The chemical problem at this site was to cover greasy side chains while also satisfying the polar backbone of the loops that carry them, with a glutamate close by. The target was a bacterial hydrogenase formation chaperone of the HypC/HybG/HupF family, and the binder was a 123-residue nanobody.

Target sequence: MCMAIPSQIRSIDGVNATVECFGVSRVVNLMLLPEPAAVGDYVIVQAGGFAMEKLEPADALEALDYFARVLVEP

Starting nanobody: QVQLVESGGGLAKPGGSLRLSCVATGTTSRPPDMGWYRQAPGKDRELVAEIDIFGGTNYADSVKGRFTISRDDAKNAVYLQMSDLKSEDTAVYYCNIALLRRRGGRIYMYDYWGQGTRVTVSS

Backbone model:
């Protein structure tokens, strides 16, 4: 399974959510999530704008910390 | 400075193939997202294909099954293999990458764009 950087849901409007990742907001589709989503949840968004999986907050924050350390130029 | 250099455009006949390349310089970071967009005269720029850092891909419906995006993180490059070209594919093609950068104690995602490479498909 491909996994993108975790994004946090900031608002939900029907089947769509506005998510934020490192200061960038995007609208994503929630139809493929296997469980209901809420504001504040962390999700993995694949290319194409579908949320594919919810993450537990601790796992999401650990992943965000990892990407911040390894993908940011020194 | 981060710079994107596209290459591989040109003239093709219907049914032909071209391979676009885009190389990012001025950064050692792996982009979380890379993609190809295109703009035909008189139209808005549209997504053609994108690929995330884990290899997940998304294609415009009009190119599915004909175009393949790939990335080579060792070269900081993204490629678009275009097959079965049609006159509708005529456009300027732009490379796009997203990078994480530190600014003011925070980390932000920024988009960078290439200068474009022209693809012309005509009989």
């Amino acid at each position: 399974m491909c996994m993108a950087i975790p994004s946090q849901i900031r608002s939900i409007d029907g089947v769509n959510a506005t998510v934020e990742c490192f200061g960038v907001s995007r609208v994503v589709n929630l139809m493929l999530l296997p469980e209901p989503a809420a504001v504040g949840d962390y999700v993995i968004v694949q290319a194409g704008g579908f949320a594919m999986e919810k993450l537990e907050p601790a796992d999401a924050l650990e992943a965000l910390d990892y990407f911040a350390r390894v993908l940011v130029e020194p | 400075q981060v710079q994107l250099v596209e290459s591989g455009g040109g003239l093709a006949k219907p049914g032909g193939s071209l391979r676009l390349s885009c190389v990012a310089t001025g950064t050692t970071s792996r982009p979380p997202d890379m993609g190809w967009y295109r703009q035909a005269p008189g139209k808005d720029r549209e997504l053609v294909a994108e690929i995330d850092i884990f290899g997940g891909t998304n294609y415009a419906d009009s190119v599915k099954g004909r175009f393949t995006i790939s990335r080579d993180d060792a070269k900081n490059a993204v490629y678009l293999q275009m097959s079965d070209l049609k006159s509708e594919d005529t456009a300027v093609y732009y490379c796009n990458i997203a990078l994480l950068r530190r600014r003011g104690g925070r980390i932000y995602m920024y988009d960078y764009w290439g200068q474009g490479t022209r693809v012309t498909v005509s009989s």

Every structure and outcome here was computed, and no affinity was measured. Numbering runs sequentially along each chain rather than following an antibody scheme. All replacements were in the nanobody, and each variant was built on and compared with the baseline, the best design up to that point.

## Variant 1

Against the target, P32Y+N58R was predicted to perform worse than the baseline. P32 in CDR1 had rested on target I5 and L71, and N58 in CDR2 on target A47. The variant had no reliable pose, so crowding by the larger side chains was only a guess.

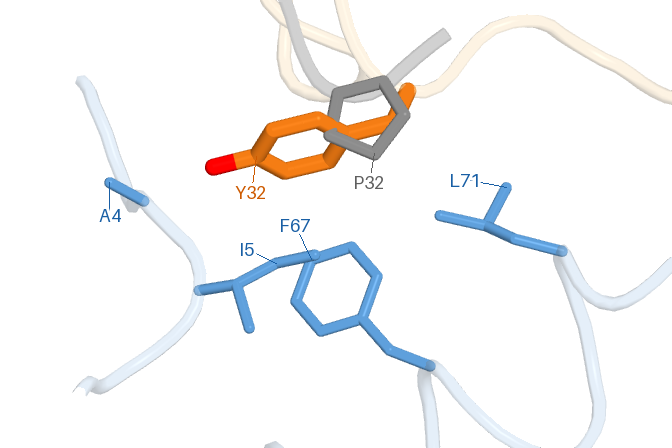
P32Y (old side chain gray, new orange) beside target A4, I5, F67 and L71 (blue). The close-ups each come from a single predicted structure, whose polar contacts are dashed; only those that persist from model to model count as bonds in the text.

## Variant 2

For S29R+N58G+Y108Q, the prediction was tighter binding. CDR1's S29 had hydrogen-bonded to the backbone of target L71 and E73. R29 lay against both, with its own backbone bonding to E73, while binder T28 and L99 also gained contact with E73. G58 and Q108 only grazed the target, where their predecessors had packed on its A47 and G23. A better grip on the target's tail plausibly outweighed those losses, and all three replacements entered the baseline.

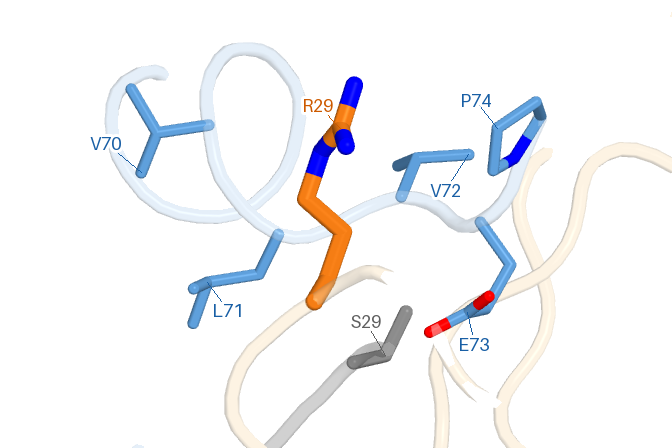
S29R beside target L71, V72, E73 and P74.

## Variant 3

T28R+M109R was expected to lose affinity. R28 gave up threonine's side-chain hydrogen bond to target E73. In CDR3, M109 had packed against target C2 and F22 and paired backbones with F22, whereas R109 met only target V24. The pose shifted, perhaps because a charge suited this nonpolar patch poorly.

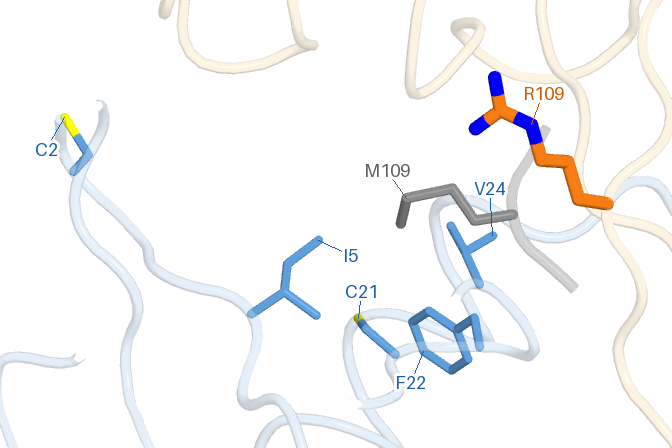
M109R beside target C2, F22 and V24.

## Variant 4

With R101W+M109W, modelled binding came out weaker. CDR3's R101 had lain against target E73, and M109 against target C2 and F22. No dependable pose emerged, so neither tryptophan could be singled out, though rigid rings may have fitted badly where flexible chains had been.

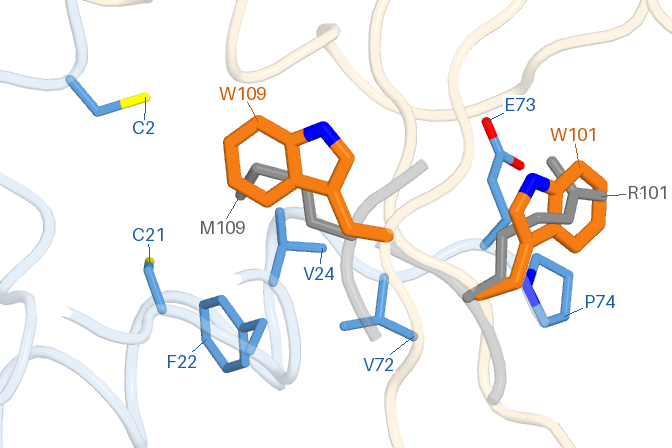
M109W and R101W near target C2, F22, V24 and E73.

## Variant 5

Next to the baseline, T27N+T28S was predicted to bind better. In CDR1, position 27 still only brushed target E73. S28 kept the backbone hydrogen bond to E73 and the packing on target P74, but lost the side-chain bond, and binder D33 lost touch with target M1. These contacts did not explain the gain. Both replacements were carried forward.

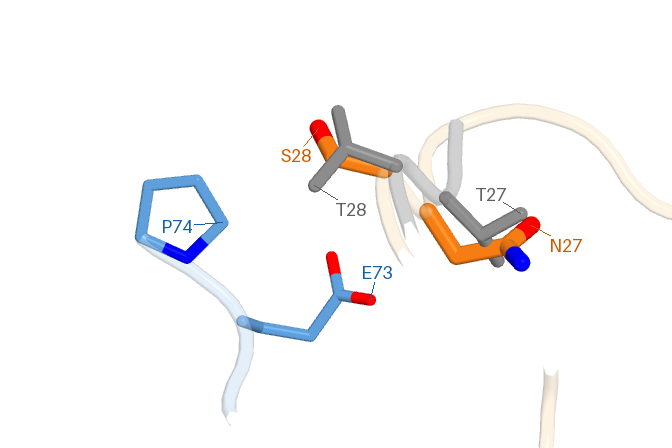
T28S and T27N beside target E73 and P74.

## Variant 6

Predicted affinity for I53V+L100M went down. I53 in CDR2 had packed on target L71, which the shorter valine scarcely reached. M100 in CDR3 retained leucine's contacts with target F22, F67, L71 and V72 and its backbone pairing with E73. Thinner cover over L71 was a possible cause, though methionine's greater flexibility could also have cost something.

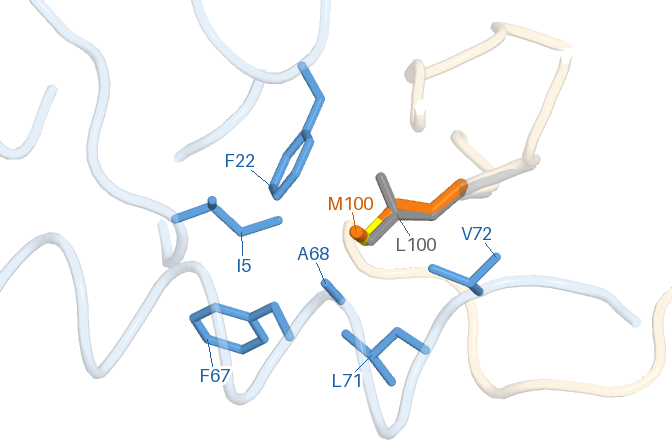
L100M among target F22, F67, L71 and V72.

## Variant 7

Against the target, T57S+L99F performed far worse in the prediction. Position 57 in CDR2 still skimmed target M3, and F99 in CDR3 lay against target E73 as leucine had. Binder S28 and D33 even gained hydrogen bonds, so the contacts left the large drop unexplained.

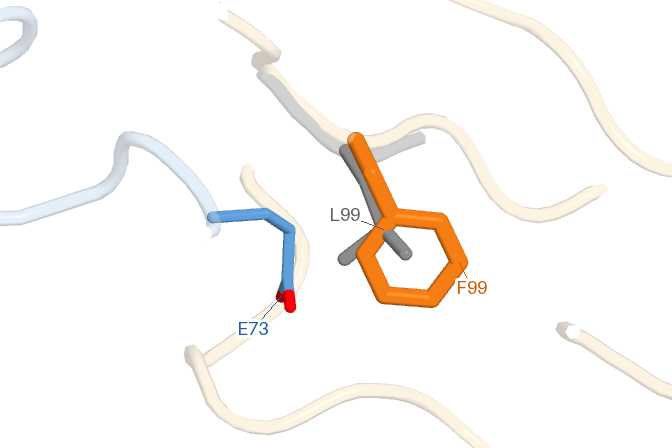
L99F beside target E73.

## Variant 8

For R101K+D111E, the computed result was stronger binding. K101 stayed against target E73, preserving a positive charge near the acid. In CDR3, D111 had hardly reached target R26, while the longer E111 packed on target M1. Binder D33 gained packing on M1 and hydrogen bonds to the backbone of target C2 and M3, although binder E50 lost its packing on M1. A firmer hold on the target's N-terminus may have helped, but similar D33 contacts had not rescued variant 7. Both replacements joined the baseline.

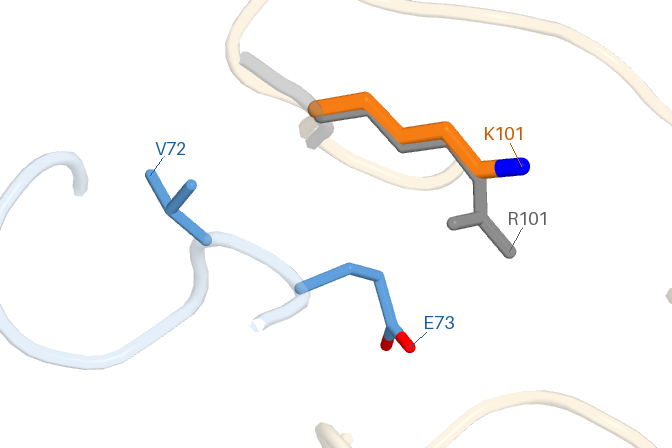
R101K beside target V72 and E73.

## Variant 9

D33F+F54V was expected to lose a great deal of affinity. CDR1's F33 lacked aspartate's hydrogen bonds to the target's N-terminal backbone and merely grazed target R26. CDR2's V54 met target M3, leaving the ring's former partners, target A4 and F67. Binder E50 gained a salt bridge with R26, which apparently could not make up for losing both polar and nonpolar anchors.

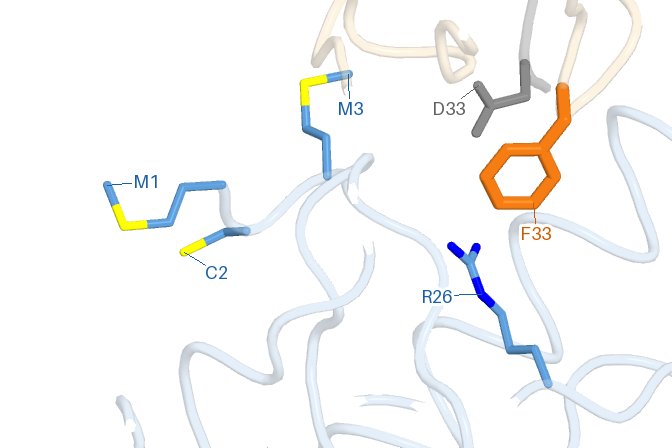
D33F near target M1, C2, M3 and R26.

## Variant 10

With N27Y+S28G+M109G, predicted binding came out much weaker. Y27 stayed peripheral, while G28 lost the backbone bond to target E73 and the packing on target P74. G109 still paired backbones with target F22 but had no side chain to cover target M1, C2 and V24. Lost packing and looser loops probably both mattered.

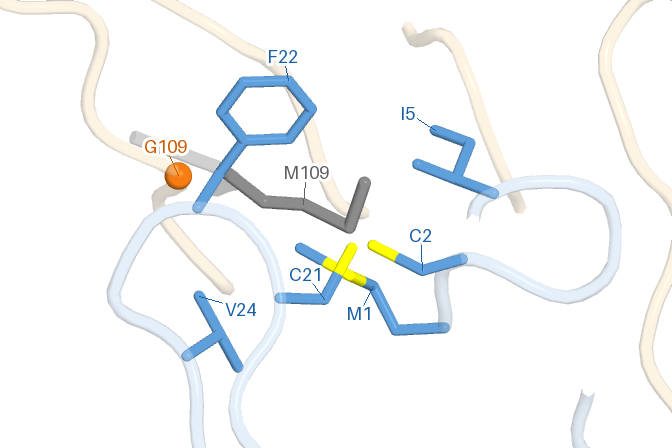
M109G beside target M1, C2, F22 and V24.

## Variant 11

Next to the baseline, T57A+M109Y was modelled as binding far worse. Position 57 had no lasting target contact either way. Y109 kept methionine's partners and added a hydrogen bond to the backbone of target C2, but binder L100 lost contact with target F67. The ring may have disturbed CDR3, or T57 may have supported CDR2, since both variants replacing it fared badly.

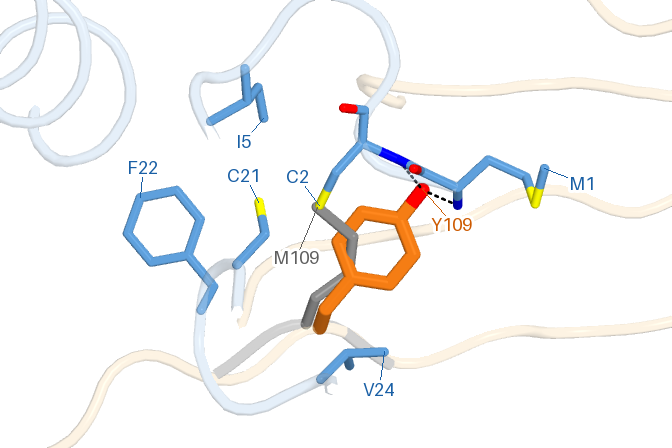
M109Y beside target M1, C2, F22 and V24.

## Variant 12

Predicted affinity for N27R+I107V went down. R27 only brushed target E73, like asparagine, despite its complementary charge. V107 in CDR3 still met target F22, A68 and V72, while binder E50 lost its packing on target A47. Valine may have filled the hydrophobic patch less completely than isoleucine.

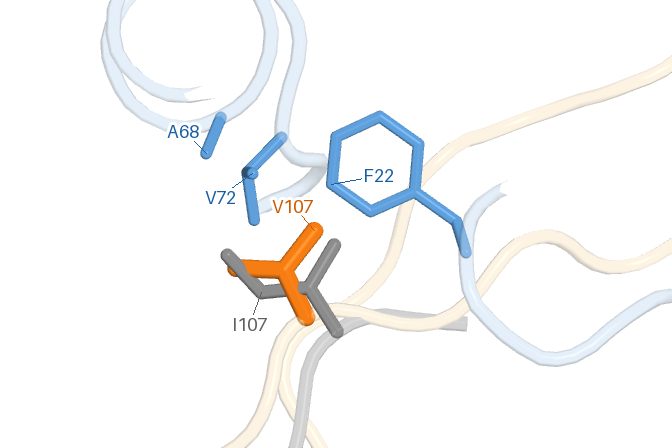
I107V against target F22, A68 and V72.

## Variant 13

Against the target, N27V+R30P+K101L was computed to perform much worse. CDR1 positions 27 and 30 remained marginal, near target E73 and L71 respectively. L101 packed on E73 without lysine's charge, and binder D33 lost its bond to the backbone of target M3. The missing charge or a proline-stiffened CDR1 could have been responsible.

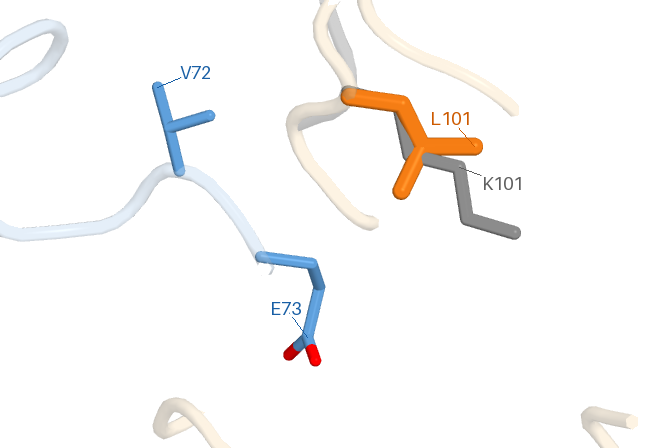
K101L beside target V72 and E73.

## Variant 14

For L100V+K101N+Q108Y, the forecast was far weaker binding. L100 had occupied the cluster around target F22 and F67, K101 had flanked target E73, and Q108 had skimmed F22. No trustworthy pose was found. A shorter central side chain and a lost charge were plausible but untested causes.

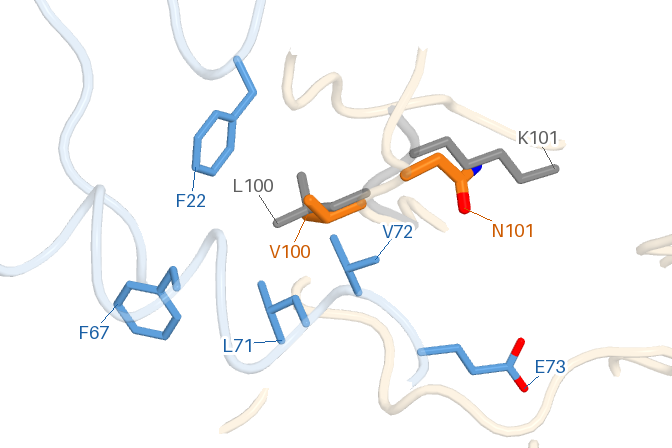
L100V and K101N near target F22, F67, L71 and E73.

## Variant 15

S28H+D33T+I107L was expected to lose affinity heavily. The original residues had held the target's tail, its N-terminal backbone and its F22 patch, respectively. With all of these changed together and no credible pose, the loss could not be apportioned.

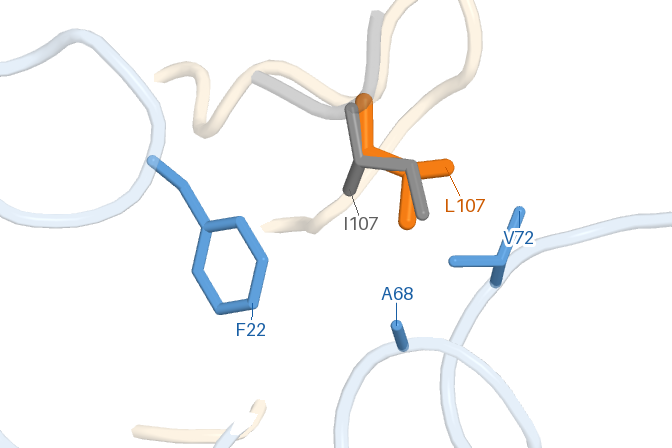
I107L near target F22, A68 and V72.

## Variant 16

With S28N+D33I, modelled binding came out far weaker. N28 kept serine's contacts and added a hydrogen bond to target E73. I33 made no persistent target contact, forfeiting aspartate's hold on target M1, C2 and M3. That loss was the likelier cause, consistent with the large drop in every variant that replaced D33.

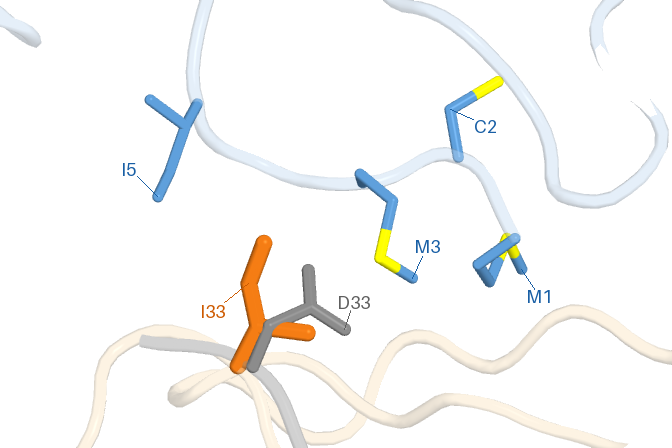
D33I near target M1, C2 and M3.

## What the predictions favored

The best design was variant 8, carrying T27N+T28S+S29R+N58G+R101K+Y108Q+D111E. It had a confidently modelled interface and was predicted to bind far better than the start.

Final nanobody: QVQLVESGGGLAKPGGSLRLSCVATGNSRRPPDMGWYRQAPGKDRELVAEIDIFGGTGYADSVKGRFTISRDDAKNAVYLQMSDLKSEDTAVYYCNIALLKRRGGRIQMYEYWGQGTRVTVSS

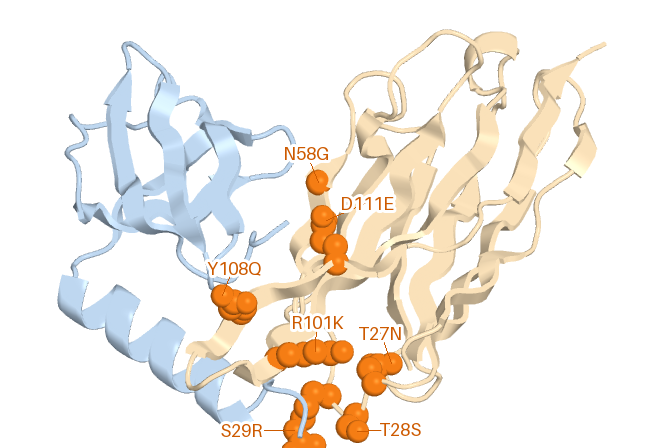
The final complex, with the target pale blue, the binder pale orange and side chains differing from the start as orange spheres.

Replacements always came in groups, so preferences at single positions remained inferences. The predictions favored a hydrophobic core in the binder: L100 and I107 around target F22 and V72, P32 and I53 on target L71, F54 on target F67, and a flexible, nonpolar M109 over target M1, C2 and V24.

Around that core, they favored backbone pairing from binder positions 100 and 109, and acidic D33 and E50 accepting hydrogen bonds from the target's N-terminal backbone, with E111 against its M1. At the target's tail, they favored a small S28 against P74, and long, positive R29 and K101 beside E73.

The changes to avoid were those that accompanied predicted losses: removing the aspartate at 33 or the charge at 101, shortening the core hydrophobic side chains, putting rings, arginine or glycine at 109, and replacing T57. An added hydrogen bond or salt bridge was no guarantee of better predicted binding.